# Strand and Helix Against a Mixed Surface: A Minibinder for a DUF4365 Domain

The target is a bacterial DUF4365 domain-containing protein, possibly one domain of a longer chain. The binder is a minibinder of 89 residues. No laboratory measurement informed this account: the structures and the binding outcomes alike were computed.

Target sequence: MFDYGIDGEVEFRDNSGQPSGRKIYVQLKSGNSYLRTRRSDGREIFDVKHERHLEYWLSQPVDVFLVIRQTDERTGEQTIRWMNVTSYLKNRSDKQSRQIVFDGEPLTMKAVWTLRDDYFPRRSSS

Starting binder sequence: MIVKLKDLDEKFLQILFTFSFGNYEIDIFKDKKNKRIYAMFKKKDGSGDPAIVDFEDLSEEDKDEVMEKFEEDDENPLEYFLFLLIKKN

In silico complex, binder last:
């Protein structure tokens, strides 16, 4: 039963084309209602209804990325942004908040490629 | 642009990462000969023919052709990844 689960995964192959065990999980949200603007600072907020959802993401063996697709209802233009929520939850000061400050970057081929390169640096010394 | 497998030389292809969603799998690979990045869309159960697209030359018509090969339900996660591949035009 995958009620609050992971929608998919991305596995990165190493520089020899072999499975590396390096992967991320993704949670997909499509709609204009997933982010709200917080009045105090103008930040975009993703509200988590249940604390167990945060615990579920943190319990995963790999990082979870939150992917949000929004559509401009006037023009039909779509944007897709993504954010490493595992890292965010581990590094934030208010660990009990059910509000995630969404600072996602555009989900582009360059962004995914950059993430892969961080796992497999070209130099032996990093 | 839709790419035909026969136009690629397999020994120059390097798979970089694989997206997996439900019954769909998308391999992103580099063609070292042509210095291009391609995506191969396929079903995990092996049904149907895969579709291969060029990241740097993907039109809205190419996107529609790929979606015609695969189920076009409103909740099809392939749409998220087609936006990764579409160049701004």
């Amino acid at each position: 039963m995958f009620d609050y689960g992971i929608d998919g995964e991305v596995e990165f192959r190493d520089n020899s084309g072999q499975p590396s065990g390096r992967k991320i999980y993704v949670q997909l949200k499509s709609g204009n209602s997933y982010l709200r603007t917080r009045r105090s600072d103008g930040r975009e907020i993703f509200d988590v209804k249940h604390e167990r959802h945060l615990e579920y993401w943190l319990s995963q063996p790999v990082d979870v990325f939150l992917v949000i697709r929004q559509t401009d209802e006037r023009t039909g233009e779509q944007t897709i942004r993504w954010m490493n929520v595992t890292s965010y939850l581990k590094n934030r000061s208010d660990k009990q908040s059910r509000q995630i400050v969404f600072d996602g970057e555009p989900l582009t081929m360059k962004a995914v490629w950059t993430l892969r390169d961080d796992y497999f640096p070209r130099r032996s010394s990093s | 642009m839709i790419v035909k497998l026969k136009d690629l030389d397999e020994k120059f292809l390097q798979i970089l990462f694989t997206f997996s969603f439900g019954n769909y799998e998308i391999d992103i690979f580099k063609d070292k000969k042509n210095k291009r990045i391609y995506a191969m869309f396929k079903k995990k159960d092996g049904s149907g023919d895969p579709a291969i697209v060029d990241f740097e030359d993907l039109s809205e018509e190419d996107k529609d052709e790929v979606m015609e090969k695969f189920e076009e339900d409103d909740e099809n996660p392939l749409e998220y990844f087609l936006f990764l591949l579409i160049k701004k035009n």

The target site combines a strand running from Asp7 to Arg13, neighboring strand residues Leu28, Arg69, Gln78 and Ile80, the loop residues Leu107 and Thr108, and a helix presenting Met109, Val112, Trp113 and Arg116. Much of it is hydrophobic, with charged residues among the greasy ones. In the starting model, the binder's strand 1 paired with the target strand through backbone hydrogen bonds from Leu16, Thr18 and Ser20 to Arg13, Glu11 and Glu9. The binder's helix 2 covered the area around Ile80 and Leu107. Each mutant below was built from the best design so far and compared with it.

## Strand 1 along the target sheet

The first mutant carried three edits: Phe19 to His, Phe21 to Tyr and Ile37 to Ser. Phe19 had lain against the target's Val10 and Val112, Phe21 against Gly8, Val26 and Leu28, and Ile37 against Trp113. The mutant was far less likely to bind, by the model, and the starting design stood. No reliable placement emerged, so there were no new contacts to read. Adding polarity beside residues such as Val10 and Val112 may have been costly, but the edits cannot be separated.

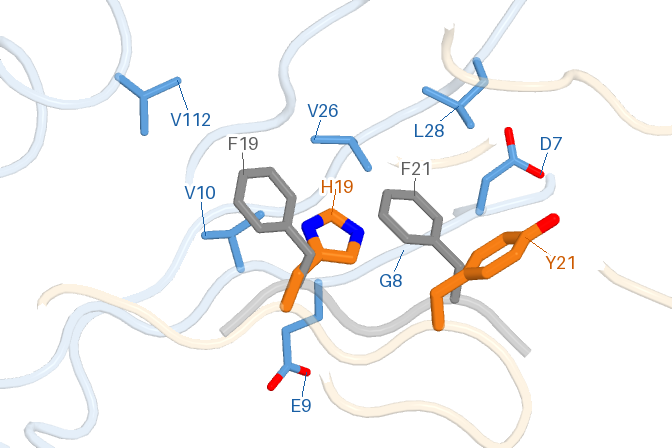
Phe19 to His and Phe21 to Tyr near the target's Val10, Val112, Gly8 and Leu28, with the old side chains in gray, the new ones in orange and the target's residues in blue. These views use one predicted model apiece and draw its polar contacts as dashes; some don't hold up in repeat predictions, and the text doesn't count them.

The next mutant combined Leu16 to Asp, Tyr80 to Ile and Phe83 to Leu. Leu16 had touched Trp113, and its backbone bonded to Arg13 and Arg116. Tyr80 had covered Leu28, Arg69 and the target's Ile80; Phe83 had met Gln78 and Ile80. This mutant was more likely to bind, by the model, and became the best design so far. Asp16 kept the backbone bonds and added a hydrogen bond to Trp113 and a salt bridge with Arg116, while both helix edits preserved their predecessors' contacts. Opposite charges at Asp16 and Arg116 may have helped, though nothing here isolates that edit.

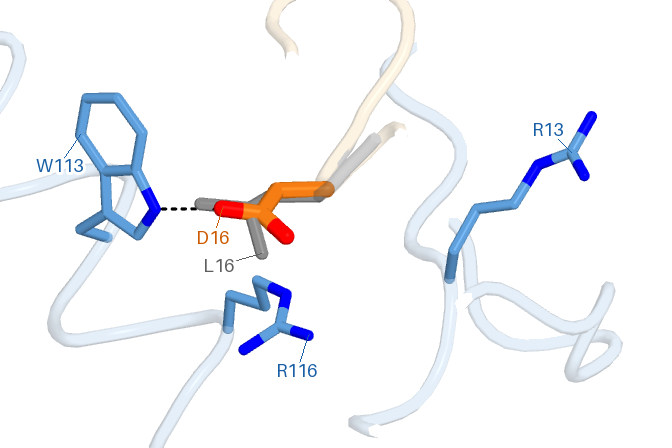
Leu16 to Asp beside the target's Arg13, Trp113 and Arg116.

From that design, Asp16 was changed to Gly, Phe17 to Met and Leu83 to Ala. Phe17 had been the strand's broadest hydrophobic contact, spanning Val10, Phe12, Met109, Val112 and Trp113. The result was about level in silico, and the best design so far was retained. Gly16 kept only its backbone pairing with Arg13, and Ala83 scarcely reached Gln78 and Ile80. Met17 held most of the old surface and added Arg116, perhaps because it is also large and hydrophobic.

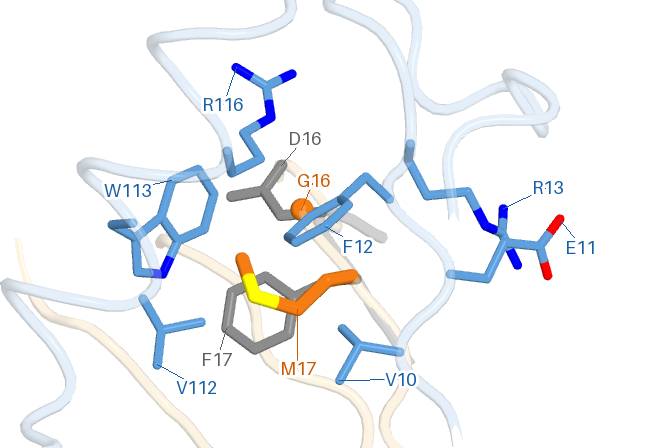
Asp16 to Gly and Phe17 to Met near the target's Phe12, Arg13, Val112, Trp113 and Arg116.

Another mutant joined Phe21 to Leu, Ile28 to Thr and Leu85 to Val. In the best design so far, Phe21 rested on Gly8, Ile28 on Met109 and Trp113, and Leu85 on Met109. The mutant underperformed badly in silico and was set aside. Leu21 made only faint contact with Asp7, Gly8 and Val26, Thr28 lost Met109, and Val85 had no lasting contact. The binder's Ile80 also came away from Arg69 and the target's Ile80. Smaller or more polar side chains probably gave up hydrophobic contact, but the share owed to each is unknown.

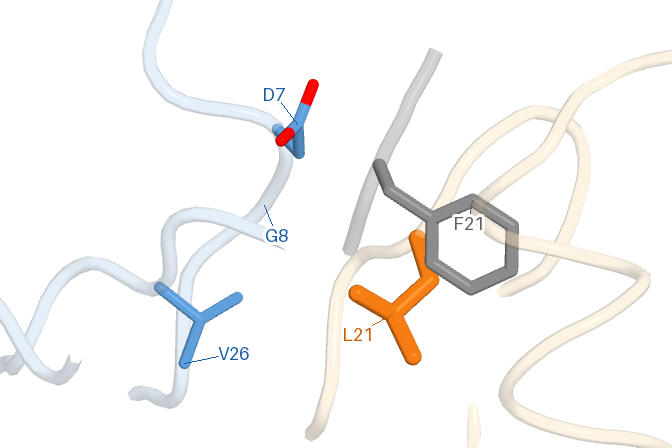
Phe21 to Leu near the target's Asp7, Gly8 and Val26.

## Around Met109 and Trp113

Two aromatic edits, Ile28 to Phe and Ile37 to Phe, were then paired with Lys87 to Glu. Ile28 had met Met109 and Trp113, Ile37 had met Trp113, and the Lys87 side chain had hydrogen-bonded to the backbone of Gln78. The model saw no clear difference in the likelihood of binding, so the best design so far was unchanged. Both Phe residues kept the contacts they inherited, as might be expected of one hydrophobic side chain replacing another. Glu87 lost its partner without a visible penalty to the mutant as a whole.

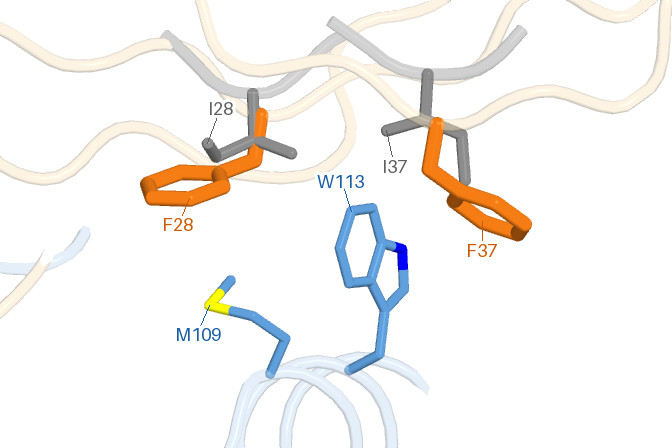
Ile28 to Phe and Ile37 to Phe beside the target's Met109 and Trp113.

The same region was edited with Ile28 to Arg and Phe55 to Tyr, alongside Leu84 to Ser on helix 2. Phe55 had touched Met109 and Trp113; Leu84 had covered Ile80, Leu107 and Met109. By the model, this mutant was much less likely to bind, and it was not carried forward. Arg28 lost Trp113, Tyr55 only grazed Met109, and Ser84 lost Met109. Asp16 and Ile37 also lost their side-chain contacts with Trp113. Placing polar groups against a largely hydrophobic patch is a plausible cause, shared among three edits.

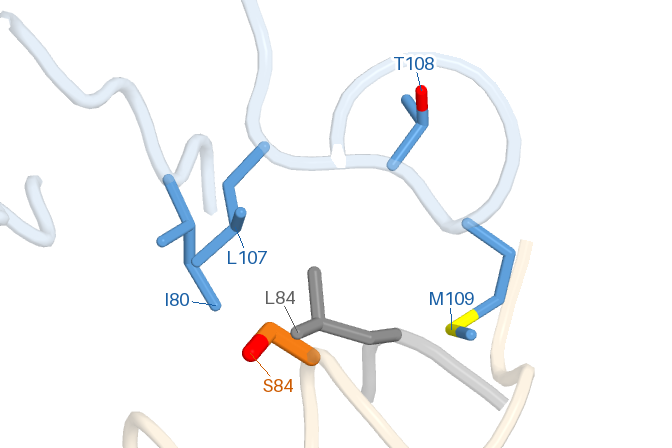
Leu84 to Ser near the target's Ile80, Leu107, Thr108 and Met109.

## The Gly8 end and the helix 2 face

At the far end of strand 1, Phe21 was changed to Ile and the adjoining Gly22 to Lys. Phe21 had rested on Gly8, while Gly22 had only brushed Asp7. The pair performed about as well as the best design so far, which remained in place. Ile21 settled against Leu28, and Lys22 made the same slight contact with Asp7 that Gly22 had. A hydrophobic side chain without a ring may therefore be enough at position 21.

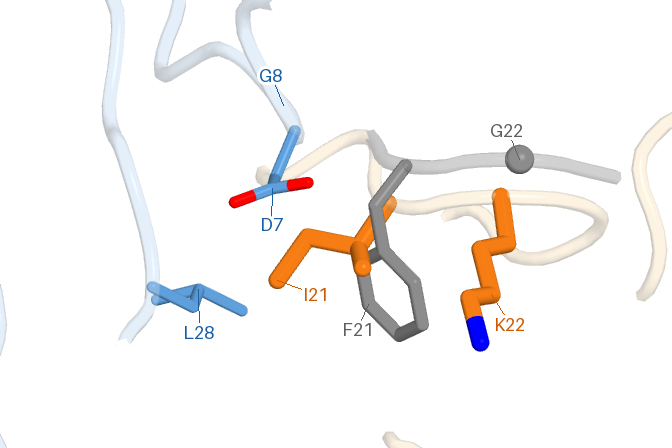
Phe21 to Ile and Gly22 to Lys near the target's Asp7, Gly8 and Leu28.

Phe21 was next changed to Lys, together with Asn76 to Gln and Leu85 to Ile. Asn76 had no lasting contact with the target, and Leu85 still lay on Met109. The mutant was less likely to bind, by the model, and was dropped. Lys21 gained a salt bridge with Asp7 and a side-chain hydrogen bond to its backbone; Gln76 just reached Arg69, and Ile85 held Met109 only weakly. The new charge pairing may not have repaid the loss of hydrophobic character, though the other edits could have contributed.

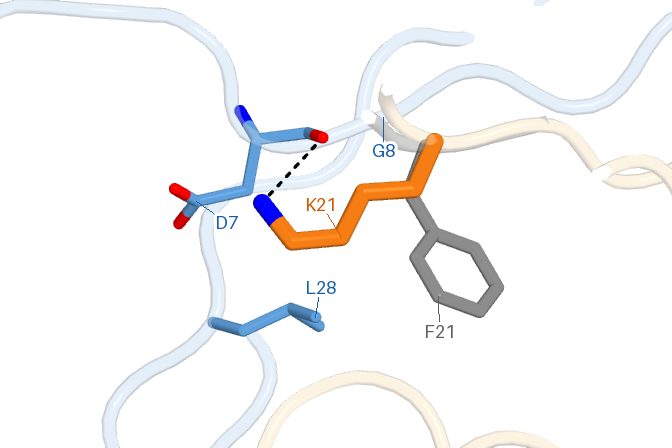
Phe21 to Lys near the target's Asp7, Gly8 and Leu28.

On the helix 2 side, Leu84 was changed to Asn and the terminal Asn89 to Leu. Leu84 covered Ile80, Leu107 and Met109, whereas Asn89 had no lasting contact. This combination underperformed in silico, leaving the best design so far as it was. Asn84 gained a hydrogen bond to Gln78 but kept only Ile80 from the old surface, and Leu89 found no partner. The salt bridge between the binder's Glu79 and Arg69 also disappeared. A polar Asn was probably a poor substitute for Leu on this greasy surface.

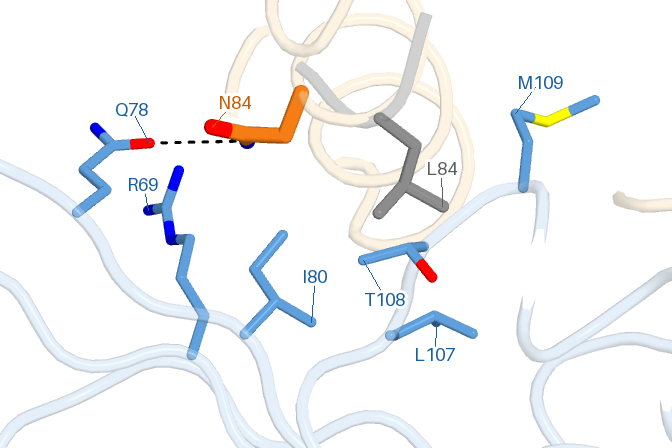
Leu84 to Asn near the target's Gln78, Ile80, Leu107 and Met109.

A further mutant brought together Ile37 to His, Asn76 to Pro and Lys87 to Gln. Ile37 lay on Trp113, Asn76 was free of the target, and Lys87 hydrogen-bonded to the backbone of Gln78. It outperformed the best design so far in silico and took its place. His37 stayed against Trp113, Pro76 made no contact, and Gln87 lightly touched Gln78, Ile80, Leu107 and Thr108. These modest changes do not explain the gain or show which edit mattered.

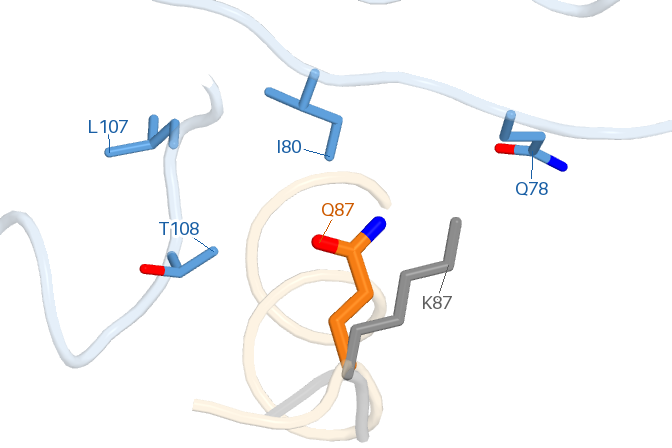
Lys87 to Gln near the target's Gln78, Ile80, Leu107 and Thr108.

## The middle of strand 1

Gln14 to Asn, Phe19 to Tyr and Phe81 to Met formed the next set. Gln14 had bonded to the backbone of Asn15 and touched Gly17, Phe19 had covered Val10, Met109 and Val112, and Phe81 had no lasting contact. The model rated this mutant less likely to bind, and its edits were discarded. Asn14 bonded to the backbone of Gly17 instead, Met81 reached Arg69, and Tyr19 kept only Val10. Tyrosine's polar hydroxyl may suit this hydrophobic spot poorly, but the Glu79 salt bridge with Arg69 was lost too.

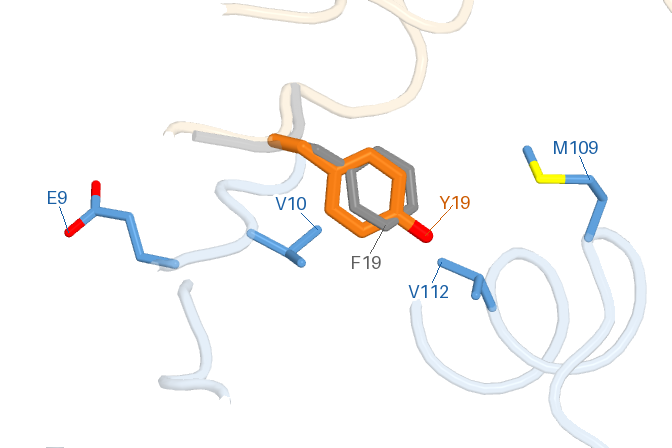
Phe19 to Tyr near the target's Glu9, Val10, Met109 and Val112.

Asp16 to Ala, Phe17 to Trp and Phe55 to Asp were then tried together. Asp16 was now hydrogen-bonded to Trp113, with backbone bonds to Arg13 and Arg116 but no salt bridge. Phe17 still spanned its wide hydrophobic surface, and Phe55 lay on Met109 and Trp113. Binding was predicted to be less likely, so the earlier design was kept. Trp17 preserved every contact of Phe17, and Ala16 kept its pairing with Arg13, but Asp55 hardly met Met109. A charged side chain in that hydrophobic setting is one likely problem, not a proven one.

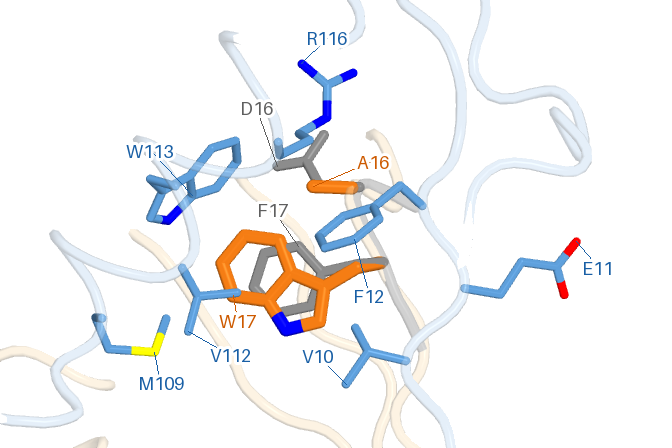
Asp16 to Ala and Phe17 to Trp near the target's Val10, Phe12, Arg13's neighbor Glu11, Trp113 and Arg116.

Asp16 was also changed to Tyr, with Thr18 to Asn and Leu85 to Phe. Thr18 paired with Glu11 through its backbone, and Leu85 touched Met109. This version, too, was less likely to bind, by the model, and did not replace its parent. Tyr16 lay across Trp113 and Arg116, Asn18 kept the backbone pairing, and Phe85 kept Met109. Ile28 and Phe55, however, both lost Trp113. The added bulk may have disturbed that shared surface, although no single edit can be blamed.

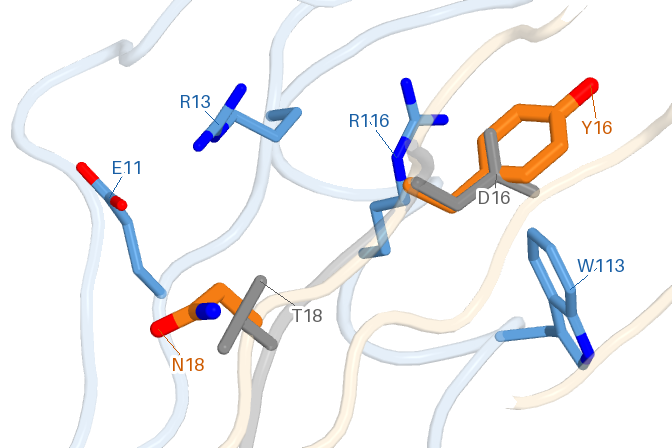
Asp16 to Tyr and Thr18 to Asn near the target's Glu11, Arg13, Trp113 and Arg116.

## Where strand 1 and helix 2 share the site

His37 to Gln, Leu83 to Gln and Leu85 to Val came next. His37 lay on Trp113, Leu83 on Arg69 and Ile80, and Leu85 on Met109. In silico the mutant roughly matched the best design so far, which was not displaced. Gln37 and Val85 kept their contacts, while Gln83 exchanged packing for hydrogen bonds to Arg69 and Gln78. Those polar partners may be why a polar residue was tolerated at 83.

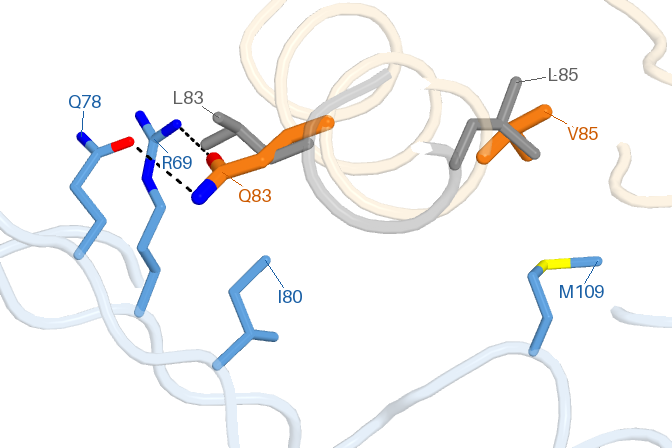
Leu83 to Gln and Leu85 to Val near the target's Arg69, Gln78, Ile80 and Met109.

Two aromatic residues were trimmed together: Phe17 to Leu and Phe55 to Leu. Phe17 had spanned Val10 to Trp113, and Phe55 had met Met109 and Trp113. No meaningful change in predicted binding followed, and the parent was retained. Leu17 held Val10, Phe12 and Val112 but lost Met109 and Trp113, and Leu55 had no lasting contact. Hydrophobic character may count for more than a ring at position 17.

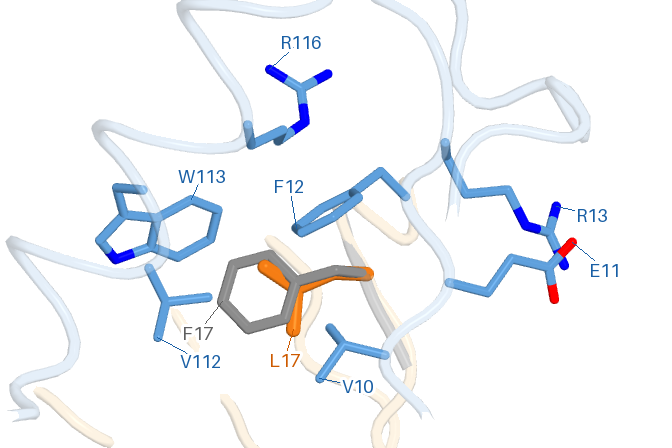
Phe17 to Leu near the target's Val10, Phe12, Val112 and Trp113.

Phe19 to Leu was combined with Pro77 to Ser. Phe19 had covered Val10, Met109 and Val112, and Pro77 had touched Leu28. The mutant was about as likely to bind, by the model, and again the best design so far stood. Leu19 kept Val10 alone, and Ser77 only skimmed Leu28. Leu19's remaining hydrophobic contact may have been sufficient.

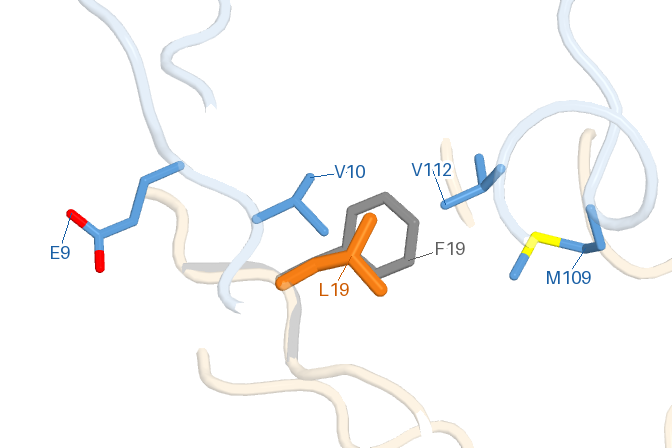
Phe19 to Leu near the target's Glu9, Val10, Met109 and Val112.

Leu84 to Val and Lys88 to Tyr were introduced as a pair. Leu84 covered Ile80, Leu107 and Met109, and Lys88 had no lasting contact. The mutant was more likely to bind, by the model, and became the best design so far. Val84 kept that surface and added Thr108, while Tyr88 settled on Met109 and Trp113. The new aromatic contact offers a plausible reason, though the two edits were not tested apart.

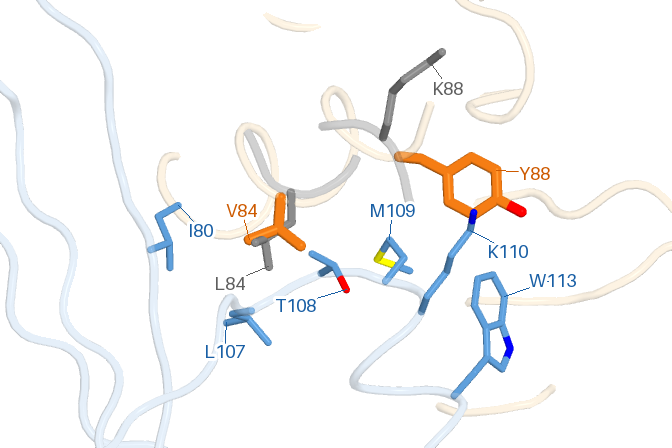
Leu84 to Val and Lys88 to Tyr near the target's Leu107, Thr108, Met109 and Trp113.

Isoleucine then replaced Phe17, Phe21 and Phe55 at once. Phe17 had its familiar broad contact, Phe21 only grazed Asp7 and Gly8, and Phe55 lay on Met109 and Trp113. The outcome was essentially even in silico, so these edits were not adopted. Ile17 held Phe12, Val112 and Trp113 and reached Arg116, Ile21 moved onto Val26, and Ile55 had no lasting contact. Preserved hydrophobic character may again have offset the loss of the rings.

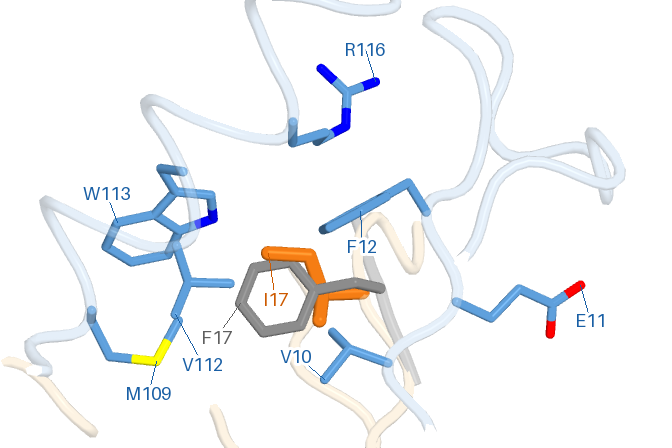
Phe17 to Ile near the target's Phe12, Val112, Trp113 and Arg116.

Helix 2 was next altered by Ile80 to Arg, Val84 to Trp and Leu85 to Trp. The binder's Ile80 had covered Leu28, Arg69 and the target's Ile80, Val84 had run from Ile80 to Met109, and Leu85 had met Met109. This mutant underperformed in silico and was rejected. Arg80 found no lasting contact, and Trp84 shifted to Gln78 and Ile80. Trp85 gained a side-chain hydrogen bond to the backbone of Leu107 and wider packing, but the Glu79 salt bridge with Arg69 was lost. Positive charge at position 80, near Arg69, may have been unfavorable, though the bulky edits may also have contributed.

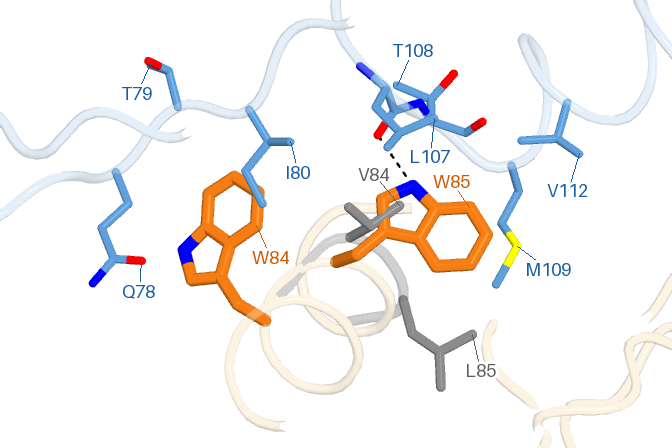
Val84 to Trp and Leu85 to Trp near the target's Ile80, Leu107, Met109 and Val112, with the old binder laid onto the new pose.

## What this target wants from a binder

The overall best was the design carrying Val84 and Tyr88, together with the earlier Asp16, His37, Pro76, Ile80, Leu83 and Gln87. It was far more likely to bind than the starting design, by the model.

Best binder sequence: MIVKLKDLDEKFLQIDFTFSFGNYEIDIFKDKKNKRHYAMFKKKDGSGDPAIVDFEDLSEEDKDEVMEKFEEDDEPPLEIFLLVLIQYN

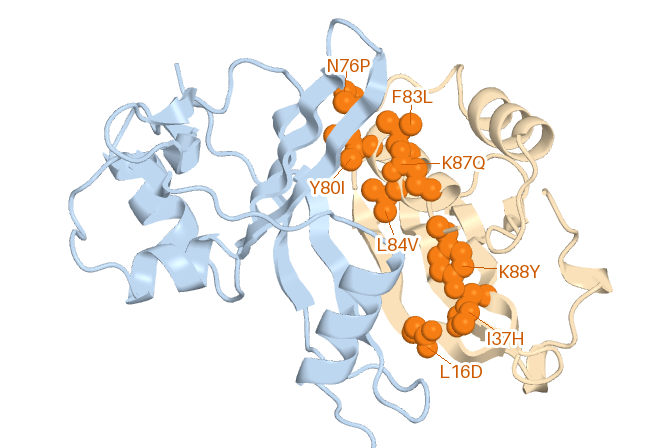
The whole complex, with the target in pale blue, the binder in pale orange and the side chains that differ from the start shown as orange spheres.

The predictions favored a strand whose backbone pairs with Glu9, Glu11 and Arg13, and whose side chains at 17 and 19 are hydrophobic. Phe served at both, but Leu was tolerated at each, as were Met and Ile at 17. Tyr and His at 19 appeared only in weaker mutants. Position 21 accepted Ile, while Tyr, Lys and even Leu arrived in losing combinations. Asp16 belonged to the best design, yet Gly held level, so its charge is not clearly essential.

Around Met109 and Trp113, hydrophobic residues at 28 and 55 were the safer choice; Thr or Arg at 28, and Tyr or Asp at 55, came with losses. Position 37 was more permissive, accepting Phe, His and Gln, though Ser occurred in a failed combination. Tyr88 is a promising addition that remains untested alone.

On helix 2, the predictions favored Ile at 80 and a modest hydrophobic residue, Leu or Val, at 84. Asn, Ser and Trp at 84 all accompanied losses. Position 83 tolerated Leu, Ala and Gln, and 85 remains unsettled because Val appeared in both level and poor mutants. Glu79 is worth keeping opposite Arg69, since three weaker mutants lost that salt bridge. Above all, the predictions advise against placing polar or charged side chains on the hydrophobic surface merely to gain one new bond, and against assuming that a larger side chain will bind better.